Client: The target is a DUF6036 domain-containing protein from bacteria.

Target sequence: MNRYELEHIIRASGTVAEVKELIVIGSQSILGQYPDISEQIVETNKSVKITPINPGVLYMSREADIIVPGNPEKSDLIDAILGELSQFHDTFGYYAQGVDFTTATLPTNWQRRLISICNKNTNGITGLCLEVHDMLVSKLVANREKDNKYVKAAINNKLVKKEILLDRIDQTDIDDVIKENIRTKVIGIFNNE

Starting binder: MTERERLEARFEQFVADLQEDAHMSVDEALDVLEDIFGYGPPDDEEGDERRAVVRAVVRRLRR

This is the structural model for those sequences.
């Protein structure tokens, strides 16, 4: 998904849910901080001569995960109108998913680091995107194969800093054994960079 | 039936479905139609036609 497509989803989701502000989580939240992510990856690969670890994983997803705070009924409406297999999805090839805060485990103060998308393309509706280190922590905690591939690609493409990512892991309320496993994984990925 | 007539019928049905299933007023359903299908890619003749059909449907039904 590119930045313009996410802006369309923000516009559509806000109108459907009758809200001016919504939160973007998951893999497409990266477009808040890196609006031209596909162009940045191509330039990095040329300059550093790195072996790409599936760089398309950072922007290939066609799903944007949307939270409408405090109203789960509005998330269901987003799913029905803008979700997978909707007329929206059929027409544009991308879609929204209405989710809630239980979908992601996030570091303390993640809300203070949200990155705003609000412009003419969003019709003045604000999409608040996860900061990339916070989003990667949520993926490390989820620990699915696709999430680990995403984290590895983000580190290898220089989108995050080791010290910041480790600090965000430390600031996450999770079991100490899980926290240590995640720290070891992250250190290992950076050492093989 | 022309491609334009097919699009008009689909958008009219979309508006009707929002009114019945999502309990929207006609004005609310038309706002949704505009922000969903009256907007968005591609920037070509096919996309221009879709957006123009949405505007025509909205103008007719909002009266």
């Amino acid at each position: 998904m590119n930045r313009y497509e996410l802006e369309h989803i923000i516009r559509a989701s806000g109108t459907v849910a009758e809200v001016k502000e919504l939160i973007v989580i998951g893999s497409q939240s990266i477009l808040g901080q890196y609006p031209d992510i596909s162009e940045q990856i191509v330039e990095t690969n040329k300059s550093v001569k790195i072996t790409p670890i599936n760089p398309g994983v950072l922007y290939m997803s066609r799903e944007a995960d949307i939270i409408v705070p405090g109203n789960p009924e509005k998330s269901d409406l987003i799913d029905a109108i803008l979700g997978e297999l909707s007329q929206f999805h059929d027409t544009f090839g991308y879609y929204a998913q209405g989710v809630d805060f239980t979908t992601a485990t996030l570091p303390t103060n993640w809300q203070r680091r949200l990155i705003s998308i609000c412009n003419k393309n969003t019709n003045g509706i604000t999409g608040l995107c996860l900061e990339v280190h916070d989003m990667l922590v949520s993926k490390l905690v989820a620990n699915r194969e696709k999430d680990n591939k995403y984290v590895k690609a983000a580190i290898n493409n220089k989108l995050v800093k080791k010290e910041i990512l480790l600090d965000r892991i430390d600031q996450t309320d999770i079991d100490d054994v899980i926290k240590e496993n995640i720290r070891t994984k992250v250190i290992g990925i950076f050492n093989n960079e | 039936m022309t491609e334009r007539e097919r699009l008009e019928a689909r958008f009219e049905q979309f508006v009707a479905d929002l009114q019945e299933d999502a309990h929207m007023s006609v004005d609310e359903a038309l706002d949704v139609l505009e922000d969903i299908f009256g907007y968005g890619p591609p920037d070509d003749e096919e996309g221009d036609e879709r957006r123009a059909v949405v505007r025509a449907v909205v103008r007719r039904l909002r009266r």

Consultant: All structures and effects here come from comparing computed predictions, not from measurements.

Client: What does the first step do, taking binder glutamate 28 to histidine and aspartate 35 to tryptophan?

Consultant: Predicted affinity is about the same, so neither is kept. His28 replaces a like-charge pairing with a hydrogen bond to target Glu18, but Trp35 gives up the salt bridge to target Arg11. The effects may cancel.

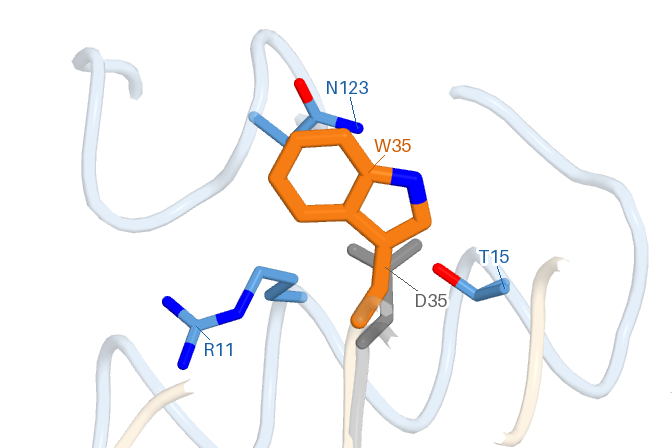
Aspartate 35 to tryptophan, with the old side chain gray, the new one orange and target Arg11, Thr15 and Asn123 blue. These views use one predicted model apiece and draw its polar contacts as dashes; some don't hold up in repeat predictions, and the text doesn't count them.

Client: And arginine 10 to histidine with isoleucine 36 to tyrosine?

Consultant: Predicted affinity is far lower. His10 hydrogen bonds to target Gln87 and Tyr36 to the target backbone, but binder Phe37 loses target Phe88. The bulky tyrosine may displace its neighbor, though either substitution could be responsible.

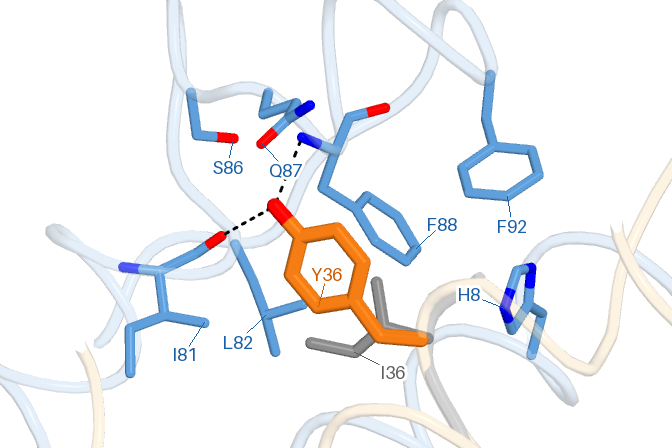
Isoleucine 36 to tyrosine, near target Ile81, Leu82 and Phe88.

Client: What about phenylalanine 14 to arginine and tyrosine 39 to phenylalanine?

Consultant: The pair leaves predicted affinity roughly level. Position 14 shifts from target Ile81 to Gln87, while Phe39 retains the ring's contacts but, lacking a hydroxyl, loses the hydrogen bond to target Asn121.

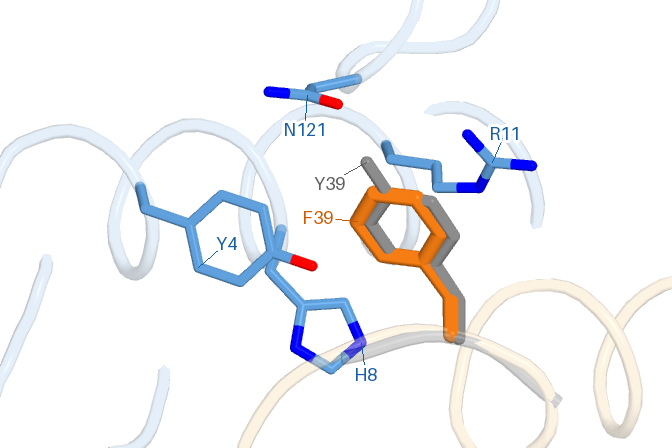
Tyrosine 39 to phenylalanine, beside target Tyr4, His8, Arg11 and Asn121.

Client: Aspartate 31 to glycine, alone?

Consultant: There is no real change in predicted affinity. Either residue only grazes target Thr15, and a new salt bridge between binder Arg10 and target Asp90 brings no evident benefit.

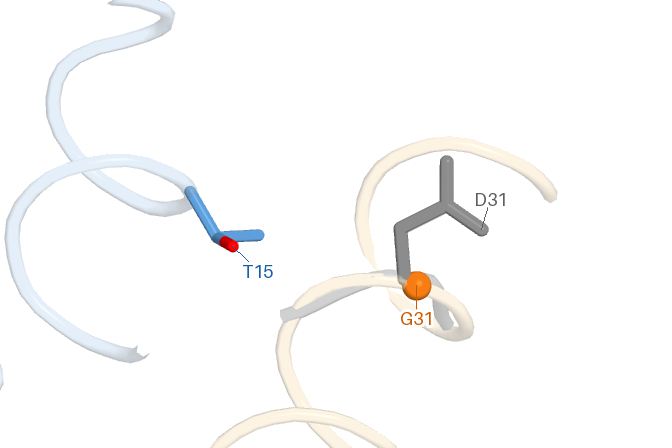
Aspartate 31 to glycine, near target Thr15.

Client: How does isoleucine 36 to valine fare?

Consultant: Predicted affinity is higher, making this the best design so far. Valine, in the second helix, keeps the backbone hydrogen bond to target His8 and the contact with Phe88, trading Leu82 for Ala12 and Thr15. Being one carbon smaller, it may let the helices sit together more snugly.

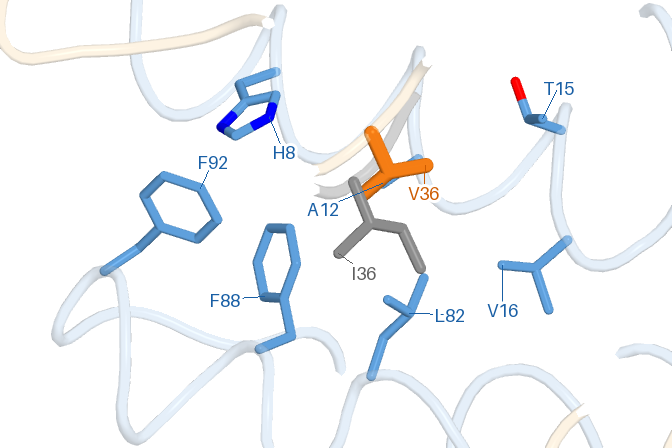
Isoleucine 36 to valine, among target Ala12, Thr15, Leu82 and Phe88.

Client: With Val36 carried forward, what about phenylalanine 11 to leucine and valine 32 to tryptophan?

Consultant: They give much lower predicted affinity. Position 11 makes no lasting contact either way. Trp32 reaches target Val16, Ile81 and Leu82, but binder Asp35 loses its hold on target Thr15, so the large ring may disturb the helix's seating.

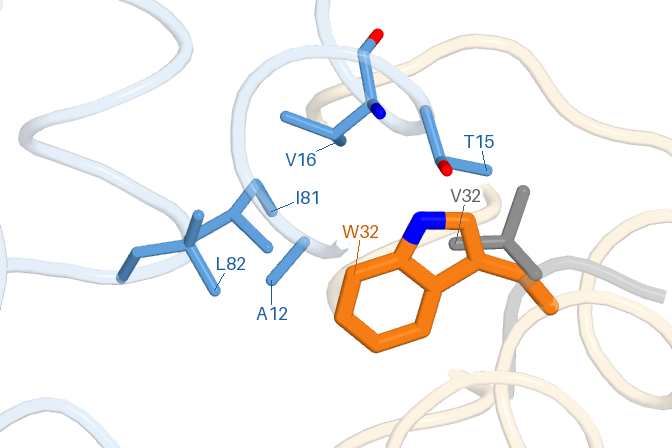
Valine 32 to tryptophan, near target Thr15, Val16, Ile81 and Leu82.

Client: And aspartate 21 to glutamate with glycine 40 to alanine?

Consultant: Predicted affinity hardly moves. The longer Glu21 touches target Ala80 as well as Ile81. In the loop, Ala40 only brushes target Tyr4, and binder Pro41 loses target Tyr94.

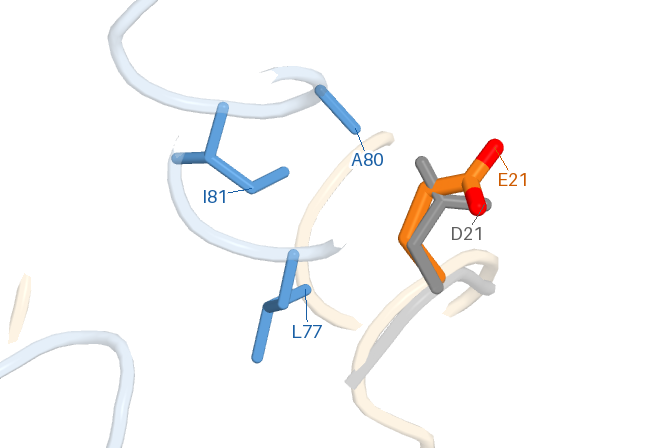
Aspartate 21 to glutamate, beside target Leu77, Ala80 and Ile81.

Client: What follows from leucine 18 to asparagine and glycine 40 to tyrosine?

Consultant: Lower predicted affinity. Tyr40 gains contacts with target Tyr4, His8, Phe92 and Tyr94, while Asn18, in the first helix, keeps target Ile81 but loses Val16. A polar amide probably suits that greasy patch poorly, though the loop may also contribute.

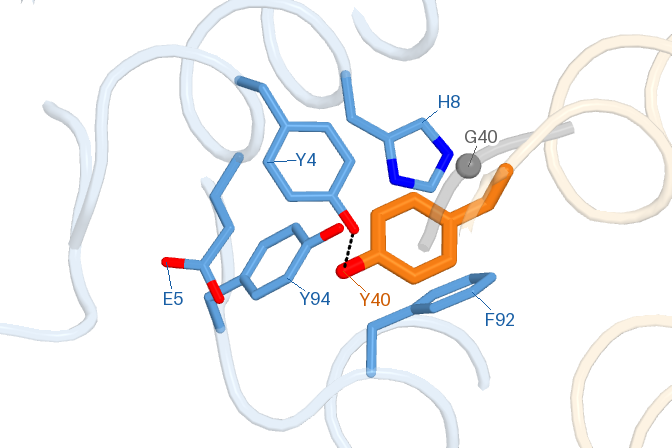
Glycine 40 to tyrosine, among target Tyr4, His8, Phe92 and Tyr94.

Client: And glycine 40 to valine by itself?

Consultant: Predicted affinity is essentially unchanged. Val40 finds no steady partner, and binder Pro41 again loses target Tyr94, suggesting that this contact is dispensable.

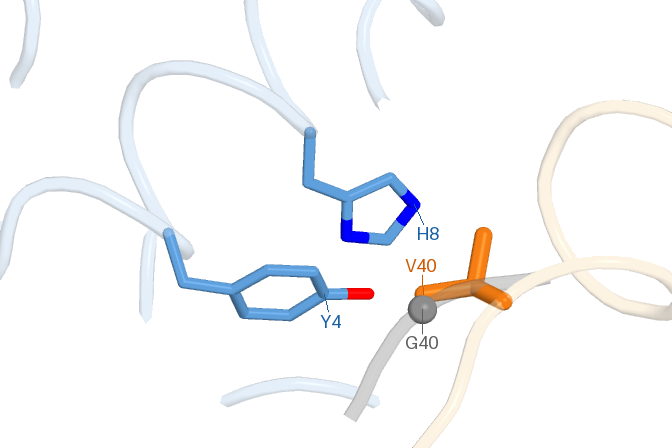
Glycine 40 to valine, with target Tyr4 and His8.

Client: What of glutamine 13 to arginine and aspartate 43 to asparagine?

Consultant: This step leaves predicted affinity about where it is. Arg13 rests against target Gln87 as glutamine does, and loop position 43 has no consistent target contact with either residue.

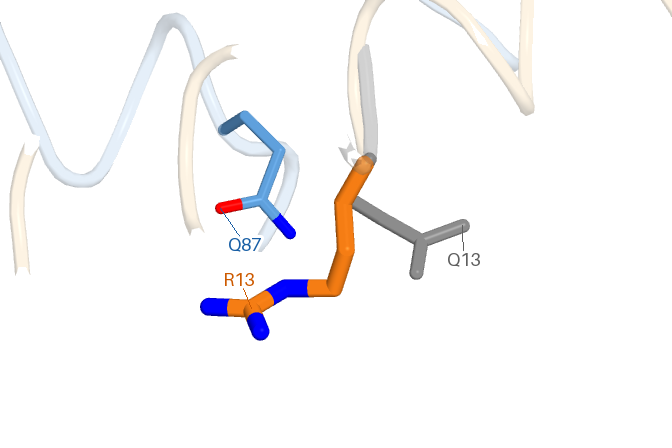
Glutamine 13 to arginine, beside target Gln87.

Client: Leucine 18 to tryptophan with aspartate 43 to methionine?

Consultant: Predicted affinity comes out far lower. Trp18 touches target Val16 and Ile81 just as leucine does, and Met43 adds target Tyr4. These contacts do not explain the drop.

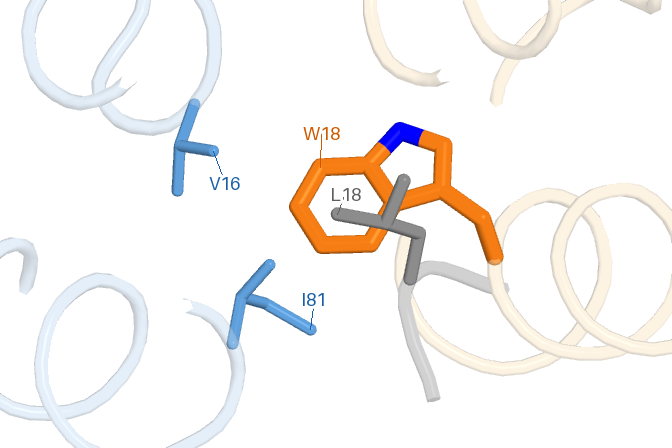
Leucine 18 to tryptophan, against target Val16 and Ile81.

Client: How about valine 36 to arginine and aspartate 43 to leucine?

Consultant: Predicted affinity is much lower, and the binder cannot be placed reliably, so its new contacts are unknown. A long, charged arginine plausibly fits badly where valine nestles among target Ala12, Thr15 and Phe88, but Leu43's share cannot be separated.

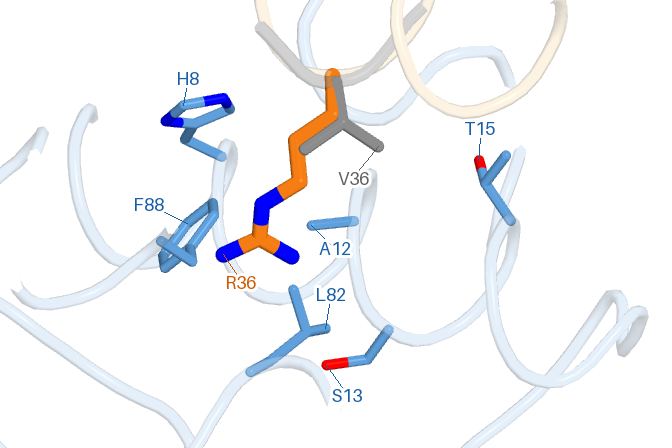
Valine 36 to arginine, overlaid on the earlier design's pose near target Ala12, Thr15 and Phe88.

Client: And phenylalanine 14 to tyrosine with phenylalanine 37 to glutamine?

Consultant: Together they lower predicted affinity. Phe37 lies against target Gln87, Phe88, Thr91 and Phe92, whereas glutamine keeps only Thr91, with a hydrogen bond. Tyr14 also loses target Ile81. Reduced nonpolar packing at either position could account for the result.

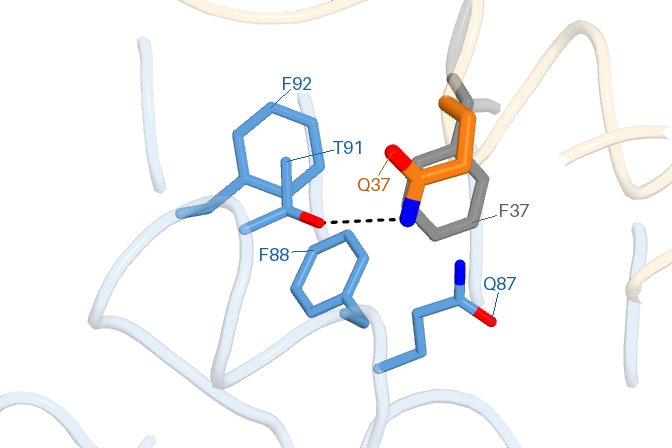
Phenylalanine 37 to glutamine, near target Gln87, Phe88, Thr91 and Phe92.

Client: What happens with valine 32 to tyrosine and phenylalanine 37 to tryptophan?

Consultant: Predicted affinity is far lower, with no trustworthy bound arrangement. Both substitutions enlarge the second helix's binding face, perhaps overcrowding it where Val32 meets target Thr15 and Phe37 meets target Phe88 and Phe92.

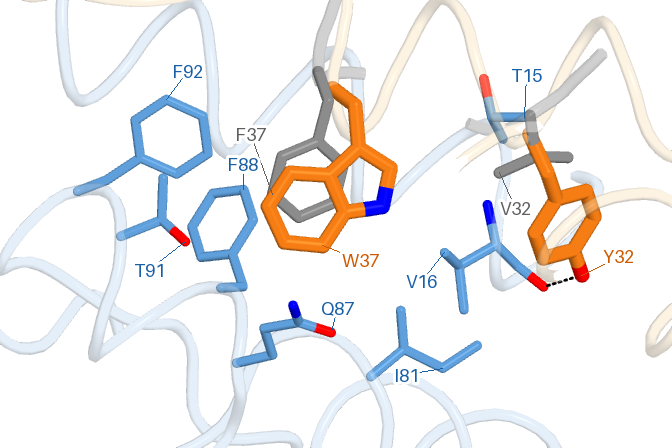
Phenylalanine 37 to tryptophan and valine 32 to tyrosine, with target Thr15, Phe88 and Phe92.

Client: Aspartate 35 to glutamate and tyrosine 39 to glutamine?

Consultant: Predicted affinity is similar to that of the best design so far, which still carries only the Val36 substitution. Glu35 preserves the salt bridge to target Arg11 and the hydrogen bond to Asn123. Gln39 keeps target Arg11 but loses Asn121.

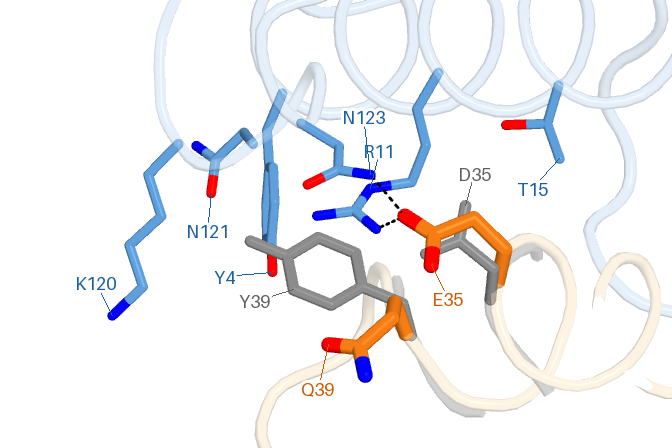
Aspartate 35 to glutamate and tyrosine 39 to glutamine, near target Arg11, Asn121 and Asn123.

Client: And aspartate 21 to tryptophan with tyrosine 39 to phenylalanine?

Consultant: Predicted affinity is higher, and both are kept. Trp21 offers target Ile81 a broad nonpolar surface in place of a charge. Phe39 loses the hydrogen bond to target Asn121 but adds contacts with Tyr4 and His8. Neither can take sole credit, and Phe39 brings no net gain in its earlier pairing with Arg14.

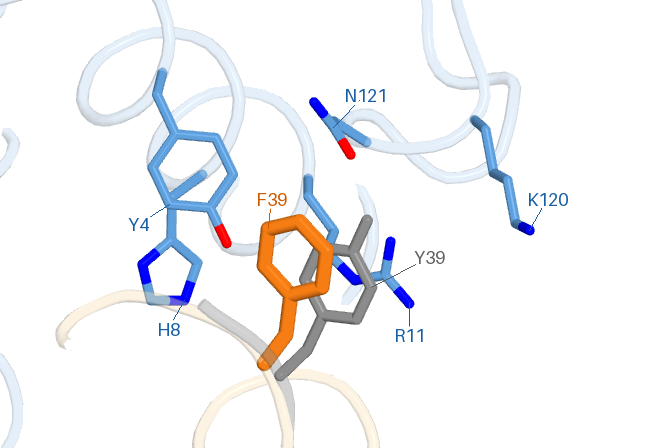
Tyrosine 39 to phenylalanine, among target Tyr4, His8, Arg11 and Asn121.

Client: Which design is best overall?

Consultant: The one combining Trp21, Val36 and Phe39. Its predicted affinity is far higher than the starting binder's, and its interface is modelled with confidence.

Final binder: MTERERLEARFEQFVADLQEWAHMSVDEALDVLEDVFGFGPPDDEEGDERRAVVRAVVRRLRR

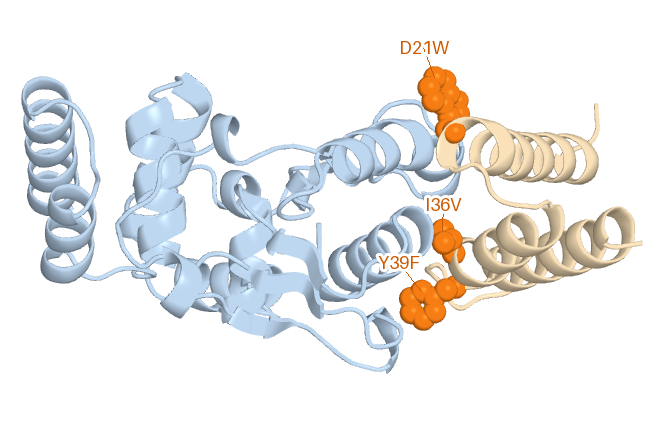
The final complex, with the target pale blue, the binder pale orange and side chains that differ from the start as orange spheres.

Client: So what does this target want from a binder?

Consultant: The predictions favor a closely fitted second helix. That means a small nonpolar residue at 36 against target Ala12, Thr15 and Phe88, phenylalanine at 37 against target Phe88 and Phe92, and a compact valine at 32. Either acid at 35 pairs with target Arg11, though that bridge may not be essential.

On the first helix, they favor hydrophobic Phe14, Leu18 and Trp21 around target Ile81, and in the loop, Phe39 beside target Tyr4 and His8. Binder positions 13 and 31 appear tolerant, as does 40 for small residues.

They disfavor large aromatics at 18, 32 and 36, arginine at 36, tryptophan at 37, and polar amides at 18 or 37, although each warning comes from paired substitutions. Added contacts alone do not ensure higher predicted affinity; fit seems to matter more.